The target is Centromere protein V from Thoracicalcarea.

Target sequence: MRLRIVLRLDAEGKRKHKGGCDCGQVRYEVIAPTQVTAIECSCESCSKRQARYFPVPADQFRLVQGHGHLSTFGAGTARHSFCSTCGVQSFFIPAGGDNDVVGVMPHCLDPGTMKKVKTERRDASKSPPPSRAR

Starting antibody Fv, numbered sequentially along each chain: VH: QVQLKQSGPGLVQPSQSLSITCTVSGFSLTSYRVHWVRQSPGKGLEWLGVIRSSGSTSYNTPFTSRLSINKDNSKSQVFFKMNSLQSNDTAIYYCARDSEGVFKSLDYWGQGTLVTVSA VL: DILLTQSPVILSVSPGERVSFSCRASQSVEESLHWYQQRTNGSPRLLIKYASILQSGIPSRFSGSGSGTDFTLSINSVESEDIADYYCQQLDFSSSTFGAGTKLELK

Modelled complex:
Amino acid sequence: MRLRIVLRLDAEGKRKHKGGCDCGQVRYEVIAPTQVTAIECSCESCSKRQARYFPVPADQFRLVQGHGHLSTFGAGTARHSFCSTCGVQSFFIPAGGDNDVVGVMPHCLDPGTMKKVKTERRDASKSPPPSRAR
Amino acid sequence: QVQLKQSGPGLVQPSQSLSITCTVSGFSLTSYRVHWVRQSPGKGLEWLGVIRSSGSTSYNTPFTSRLSINKDNSKSQVFFKMNSLQSNDTAIYYCARDSEGVFKSLDYWGQGTLVTVSA
Amino acid sequence: DILLTQSPVILSVSPGERVSFSCRASQSVEESLHWYQQRTNGSPRLLIKYASILQSGIPSRFSGSGSGTDFTLSINSVESEDIADYYCQQLDFSSSTFGAGTKLELK
């Protein structure tokens, strides 16, 4: 069983990462590189959440547990999701109306698989970032 | 009101190509994924593939060599094309919308297109 | 590939009875299991998503339970409009399989 999982790790340097909220009710898996660039936007909404995230294609994100334990809030075209028990936002849908992108909070990933997170700050007064996955 | 409307039924000769158009309303193809599923007496419901809001696609492995899914966002149309049909490809073909957000379920379906491949 | 095994093949019940449909996965799909209804000459209709979440517009007599490998769809009081075939589906990252279905009929 575990040997097949190890043998199927992507040769492109992508791995399956696990993550979730603080209390364990929300759990997910994401296929992503072991080094990512996270976006930190200075806009009022992102500052209030202390949001730092990296975008992934939605079909590389899978909510494993907690589908009934999410509270949601819309801000513009962004769709925010929080654990209804502990309040942690471990992922969200970034602005842009694109249901194919998920913003993943790297600090909510379980330790051991993500090797490096670079932070790219974006000044909301200069150039609002697109929410598309790379 | 969300609706997916498919082109009508078809009779296809062996080795020919199948083309189905799925015209959507009540949502944007720039925001939602569309899946294709067929249904036959021998194999039941069978997932064929998906086209994403970006236009990228994934196909079920047996179909990768002969299936092509495309779309025109401005016309709200998804195009399904499958080549080299054989008699065991006789089925009802459906397009279906994937739900919004990170939840992935097929929440709205087209009416189906009956495709008969003559023996 | 993940195999979904539905049982029984046919359920025959009287109006007003409770009925349960079984779907068993060959390996864990966690909560990623959906239930569909298909009436004669109709398209599939989403009933339950993620094992237990009732789709908007579906009557509350429908419910779902389970996680991992064993899943159940229930109708707590069958009505004549519930006569249909019922399918389970798993949808992973970018692939999907369906069960073979269970036919519900009235006695």

All structures and binding outcomes here are computed predictions, not measurements.

## Round 1

Heavy F103 rests against target L63, H67 and L70, light S32 grazes target R62 and L63, and light S94 has no lasting contact. Which way does binding move with heavy F103->L, light S32->I and light S94->Y?

Predicted binding improves, and this becomes the baseline. Heavy L103 keeps only target H67, but light I32 meets target R62 and V64, and light Y94 reaches I5, R8 and L9 on a target helix. The added light-chain packing may outweigh the loss, though no replacement is tested alone.

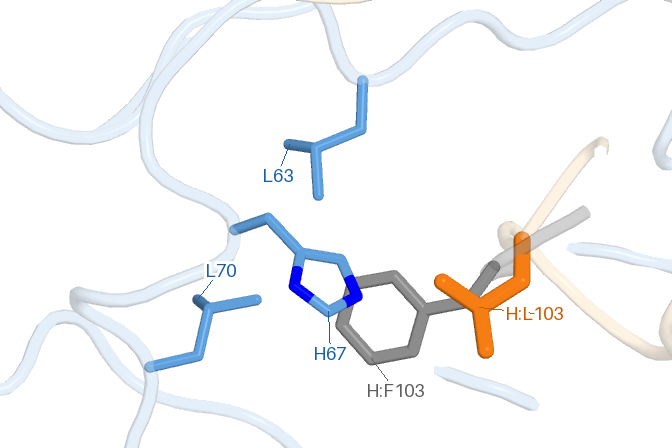
Heavy F103->L is shown with the old side chain gray, the new one orange and target L63, H67 and L70 blue. Throughout, dashed lines are the polar contacts of just the one model drawn; the description keeps to bonds found in a majority of the models.

## Round 2

Heavy G55 has no regular partner, and light V29 just brushes target R62. With heavy G55->Y and light V29->D, is binding tightened or loosened?

Greatly loosened, by the prediction, so the baseline stays. No reliable bound arrangement emerges, leaving no contacts to explain why. Either replacement might disturb the shape of its loop.

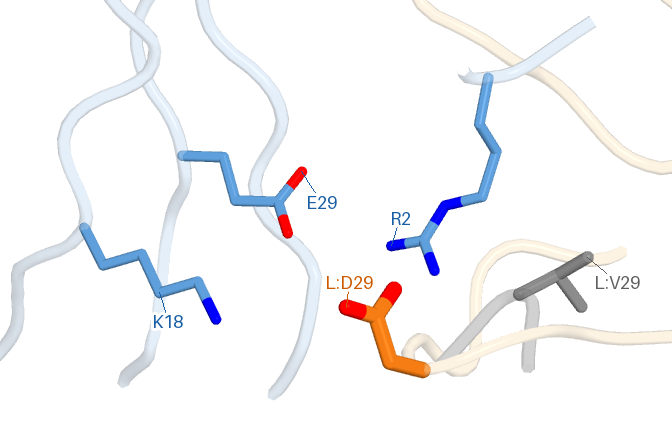
Light V29->D is overlaid on the earlier pose, with target R2, K18 and E29.

## Round 3

Heavy S31 lightly touches target N99. Does heavy S31->N cost us any binding?

No cost is predicted; binding roughly holds and the baseline stays. Heavy N31 makes a backbone hydrogen bond to target N99, while heavy V102 loses contact with target V102. The two changes may cancel.

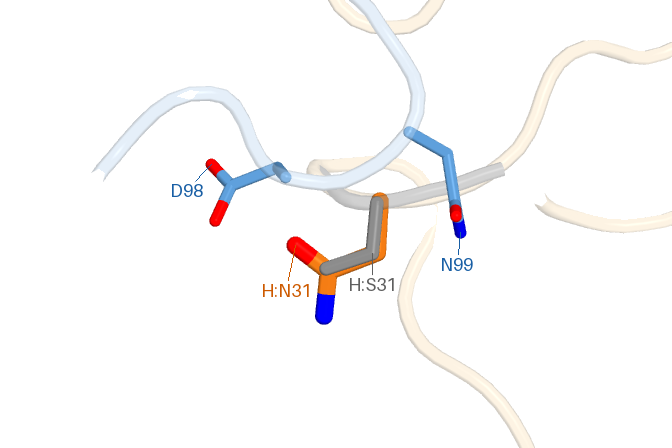
Heavy S31->N is shown with target D98 and N99.

## Round 4

Heavy S31 grazes target N99, heavy S54 has no stable contact, and light E30 lies against target V64. Do heavy S31->H, heavy S54->E and light E30->L give tighter binding than the baseline?

No, modelled binding is far weaker, and they are dropped. Heavy H31 only brushes the target, while heavy E54 sits near target D100, probably repelling it. Light L30 still meets target V64, but light E31 loses its packing and backbone hydrogen bond there. Either site could be responsible.

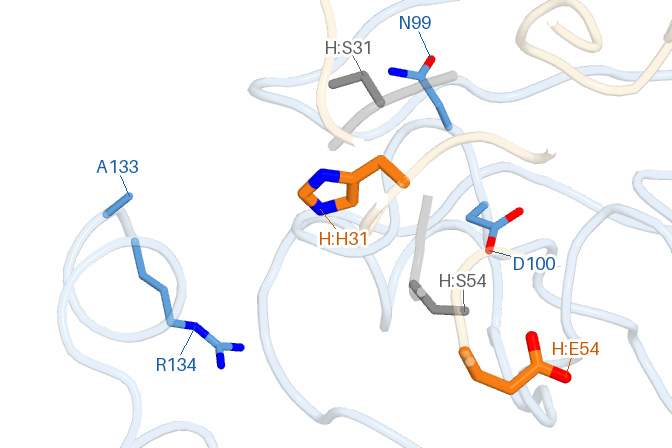
Heavy S31->H and S54->E appear with target N99, D100, A133 and R134.

## Round 5

Heavy E100 forms a salt bridge with target R79, and touches and hydrogen-bonds to target N99. Is heavy E100->P bad news for binding?

No, good news: predicted binding rises, giving a new baseline. Heavy P100 has no lasting contact, light Y94 gains a hydrogen bond to target Q60, and light F93 loses target V30. These contacts hardly explain the gain. Proline restricts the backbone and may hold the loop in a useful shape.

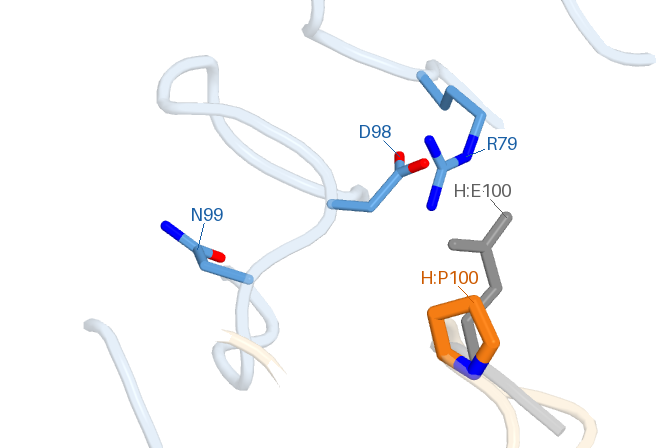
Heavy E100->P is shown with target R79, D98 and N99.

## Round 6

Heavy G101 skims target A58 and I93. In which direction, if any, does heavy G101->L shift binding?

Downward: computed binding deteriorates, and the baseline stands. Heavy L101 packs against target I93 and N99, but heavy V102, heavy K104 and light E31 lose packing with target V102, A58 and H67, respectively. The extra bulk probably unsettles the surrounding fit.

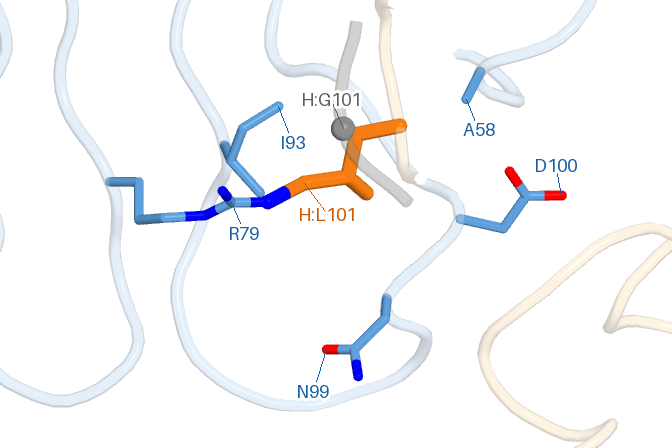
Heavy G101->L appears with target A58, R79, I93, N99 and D100.

## Round 7

Heavy S31 grazes target D98, N99 and D100. Light Y50 holds target H67 through packing and a backbone hydrogen bond, and light L91 brushes target R62. Do heavy S31->R, light Y50->M and light L91->H tighten or loosen binding?

Seemingly neither, in the model, so the baseline stays. Heavy R31 forms a salt bridge with target D98, and light H91 a backbone hydrogen bond to target R62. Light M50 touches target H67 without the hydrogen bond, and light Y94 loses its bond to target Q60. Gains and losses may balance.

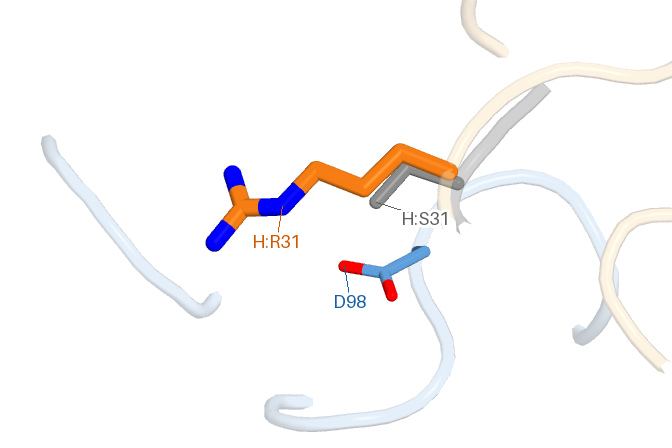
Heavy S31->R is shown with target D98, the old binder overlaid on the new pose.

## Round 8

Heavy S53 touches and hydrogen-bonds to target D100, light Y50 does likewise with target H67, and light S95 has no regular partner. Do heavy S53->K, light Y50->V and light S95->D cost us anything?

Yes, much predicted binding is lost, and the baseline remains. New salt bridges join heavy K53 to target D98 and D100, and light D95 and D92 to target R2. However, the serine's hydrogen bonds to target D100 are gone, and light V50 keeps only packing. Charge pairing apparently cannot make up for that closer fit.

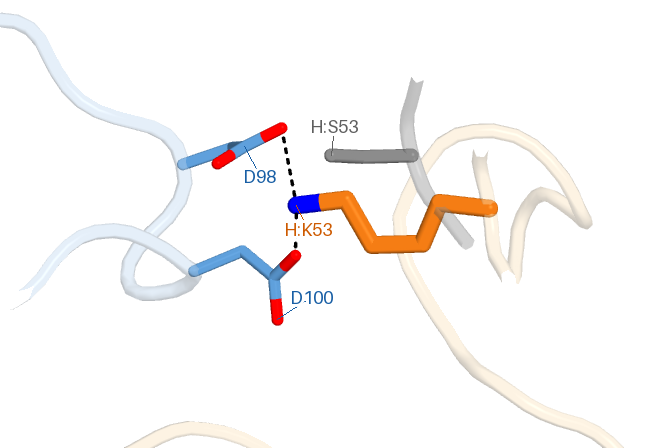
Heavy S53->K appears with target D98 and D100.

## Round 9

Light E31 hydrogen-bonds to target V64, G66 and H67, and light Y50 also holds target H67. Light F93 nestles among target E29, I31, Q60, F61 and R62. Does a variant with light E31->M, Y50->Q and F93->N bind more tightly than the baseline?

No, it is expected to bind far less tightly and is set aside. The model finds no dependable placement. Removing a hydrogen-bonding carboxylate and two aromatic rings probably strips away too much, though their shares are unknown.

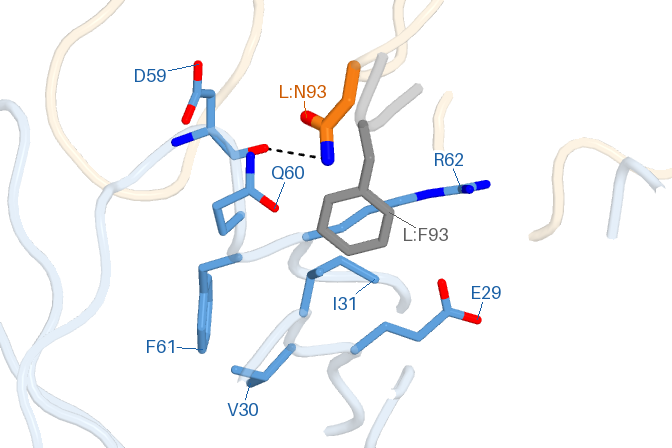
Light F93->N is shown with target E29 to I31 and D59 to R62.

## Round 10

Heavy Y32 brushes target D98, light S52 grazes target H67, and light S95 has no stable contact. Are heavy Y32->Q, light S52->V and light S95->E bad news?

No, the predicted news is about neutral, and the baseline is kept. Heavy Q32 and light V52 make little or no contact, while light E95 forms salt bridges with target R2 and R4. Such pairs may add little if water competes for the charges.

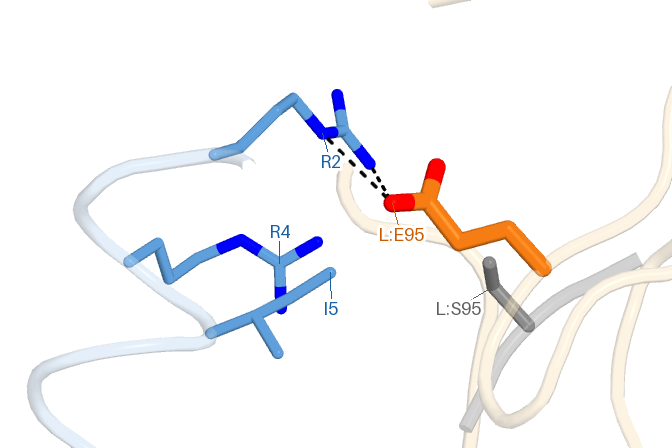
Light S95->E appears with target R2, R4 and I5.

## Round 11

Heavy S53 bonds to target D100, light Y50 holds target H67, and light F93 covers the patch around target I31 and F61. Which way does binding go with heavy S53->N, light Y50->L and light F93->W?

Sharply downward in the prediction, so the baseline stands. Without a trustworthy pose, contacts offer no explanation. Tryptophan may be too large for the patch, but either other replacement could also be responsible.

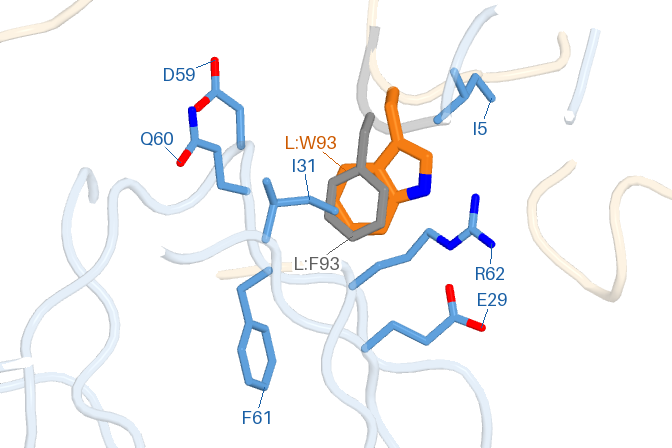
Light F93->W is shown with target I5, E29, I31 and D59 to R62.

## Round 12

Heavy G101 lightly touches target A58 and I93, while light S95 lacks a lasting partner. With heavy G101->L and light S95->T, is binding tightened or loosened?

Loosened, by the look of the model, and neither is kept. Both new side chains only skim the target. Heavy R33 and K104 lose packing with target D59, as does light E31 with target H67. Given round 6, leucine is the likelier cause.

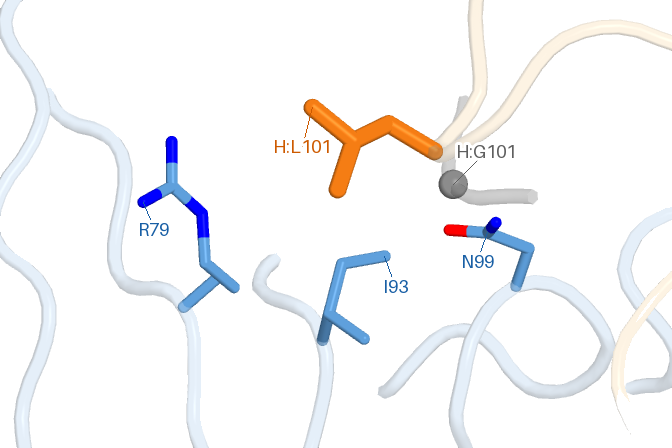
Heavy G101->L appears with target R79, I93 and N99.

## Round 13

Heavy R33 lies against target D59 and forms a salt bridge with target D100, which heavy S53 also holds. Light E30 touches target V64. Is there a cost to heavy R33->W, heavy S53->H and light E30->Y?

Yes, a large loss of computed binding, so the baseline stays. The pose shifts: heavy W33 meets target D59, heavy H53 only grazes it, and neither holds target D100. Light Y30 retains target V64, but heavy K104 loses its hydrogen bond to target F61. Bulky rings probably suit this acidic region poorly.

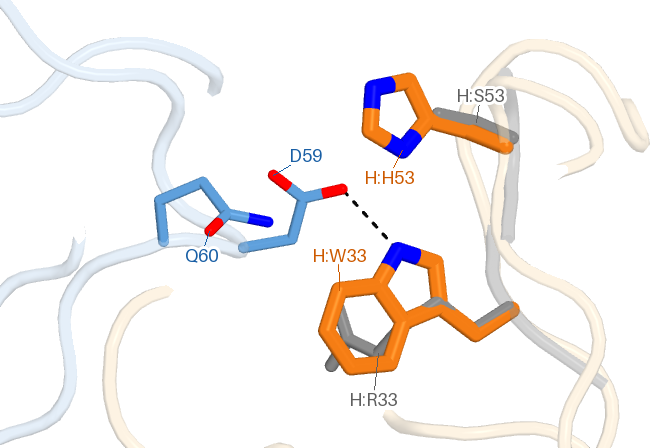
Heavy R33->W and S53->H are shown with target D59 and Q60, the old binder overlaid on the new pose.

## Round 14

Light I32 rests against target R62 and V64. Does the light I32->E variant bind more tightly than the baseline?

No, less tightly by prediction, and it is dropped. Light E32 gains a salt bridge with target R62 but gives up target V64, and heavy K104 loses packing with target A58. A nonpolar side chain spanning both strand residues seems worth more than the charge pair.

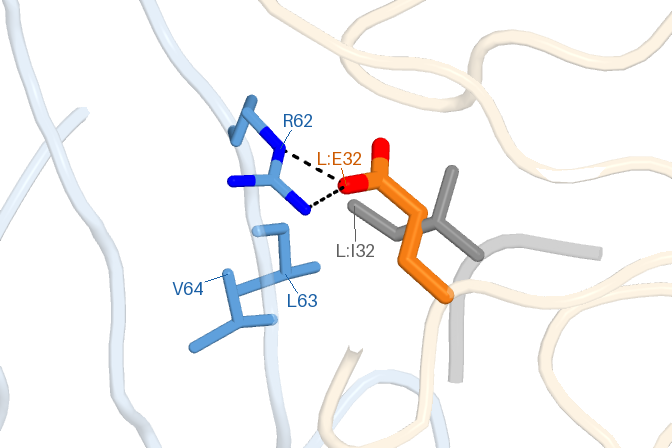
Light I32->E appears with target R62, L63 and V64.

## Round 15

Heavy G101 skims target A58 and I93, and light L91 brushes target R62. Do heavy G101->L and light L91->H spell trouble for binding?

No, modelled binding is about unchanged, and the baseline remains. Heavy L101 meets target I93 and N99, while heavy V102 loses target F91 and V102. Light H91 makes a backbone hydrogen bond to target R62. Since the leucine alone fares worse, the histidine appears to compensate.

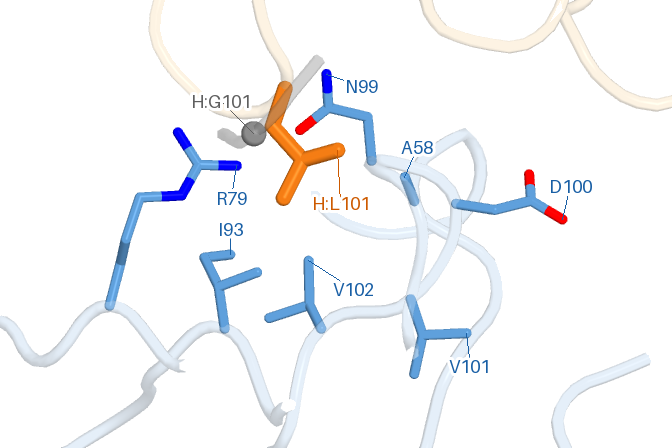
Heavy G101->L is shown with target A58, R79, I93 and N99 to V102.

## Round 16

Heavy S31 grazes target D98, N99 and D100, and light L91 just reaches target R62. In which direction do heavy S31->R and light L91->H move binding?

Upward: predicted binding improves, and this becomes the baseline. Heavy R31 only brushes target G97 to D100, light H91 again bonds to target R62, and light F93 adds target V30. Round 15 suggests that the histidine contributes, while the arginine's share is unclear. Round 7 differs only by light Y50->M, which argues for keeping that tyrosine.

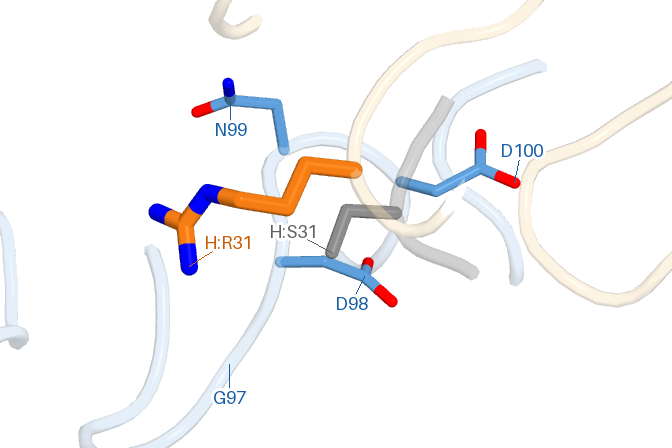
Heavy S31->R appears with target G97, D98, N99 and D100.

## Round 17

Heavy R31 skims target G97 to D100, light E31 bonds to target V64, G66 and H67, and light F93 covers the patch around target I31 and F61. Do heavy R31->F, light E31->L and light F93->Q tighten or loosen binding?

They loosen it greatly in the model and are discarded. No convincing complex emerges. As in round 9, losing light E31 and F93 together is a plausible cause, though not an isolated one.

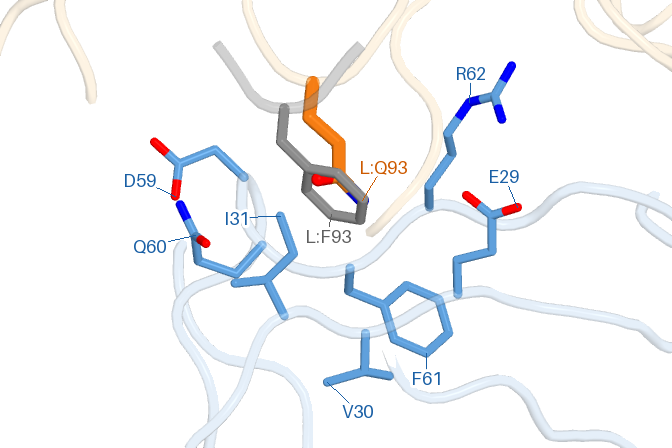
Light F93->Q is shown with target E29 to I31 and D59 to R62.

## What the predictions favor

The best design comes from round 16 and is predicted to bind far better than the start. It carries heavy S31->R, E100->P and F103->L, with light S32->I, L91->H and S94->Y.

Final sequence: VH: QVQLKQSGPGLVQPSQSLSITCTVSGFSLTRYRVHWVRQSPGKGLEWLGVIRSSGSTSYNTPFTSRLSINKDNSKSQVFFKMNSLQSNDTAIYYCARDSPGVLKSLDYWGQGTLVTVSA VL: DILLTQSPVILSVSPGERVSFSCRASQSVEEILHWYQQRTNGSPRLLIKYASILQSGIPSRFSGSGSGTDFTLSINSVESEDIADYYCQQHDFYSSTFGAGTKLELK

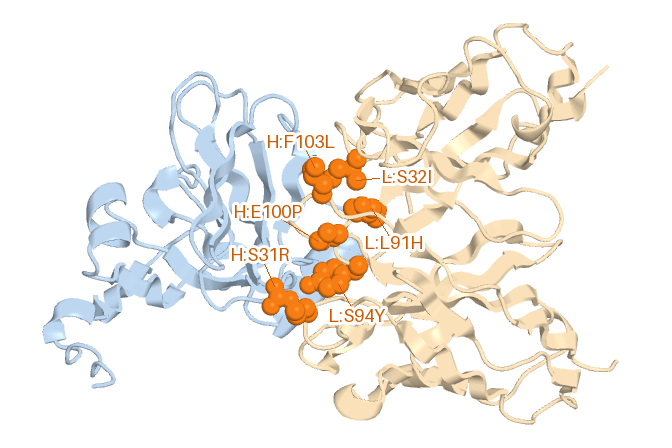
The final complex shows the target in pale blue, the binder in pale orange and side chains changed from the start as orange spheres.

On the heavy chain, the predictions favor positive R33 and R52 facing target D59 and D100, with small, hydrogen-bonding S53 beside them. Nonpolar heavy V102 fits against target F61, F91 and V102, while heavy K104 donates hydrogen bonds to the target backbone at A58 and F61. Proline at heavy 100 and glycine at heavy 101 are preferred, probably for loop shape.

On the light chain, they favor hydrogen-bonding E31 and aromatic Y50 at target H67, nonpolar I32 across target R62 and V64, and polar H91 and acidic D92 at target R62. Light F93 supplies a ring for the patch around target I31 and F61, and light Y94 another for the helix at target R8 and L9.

They weigh against bulk at heavy 101 and an acid at light 32. Less certainly, because other replacements come alongside, they disfavor an acid at heavy 54 and replacing heavy R33, heavy S53, light E31 or light F93. Extra salt bridges bring no dependable predicted gain, especially when they displace existing packing or hydrogen bonds.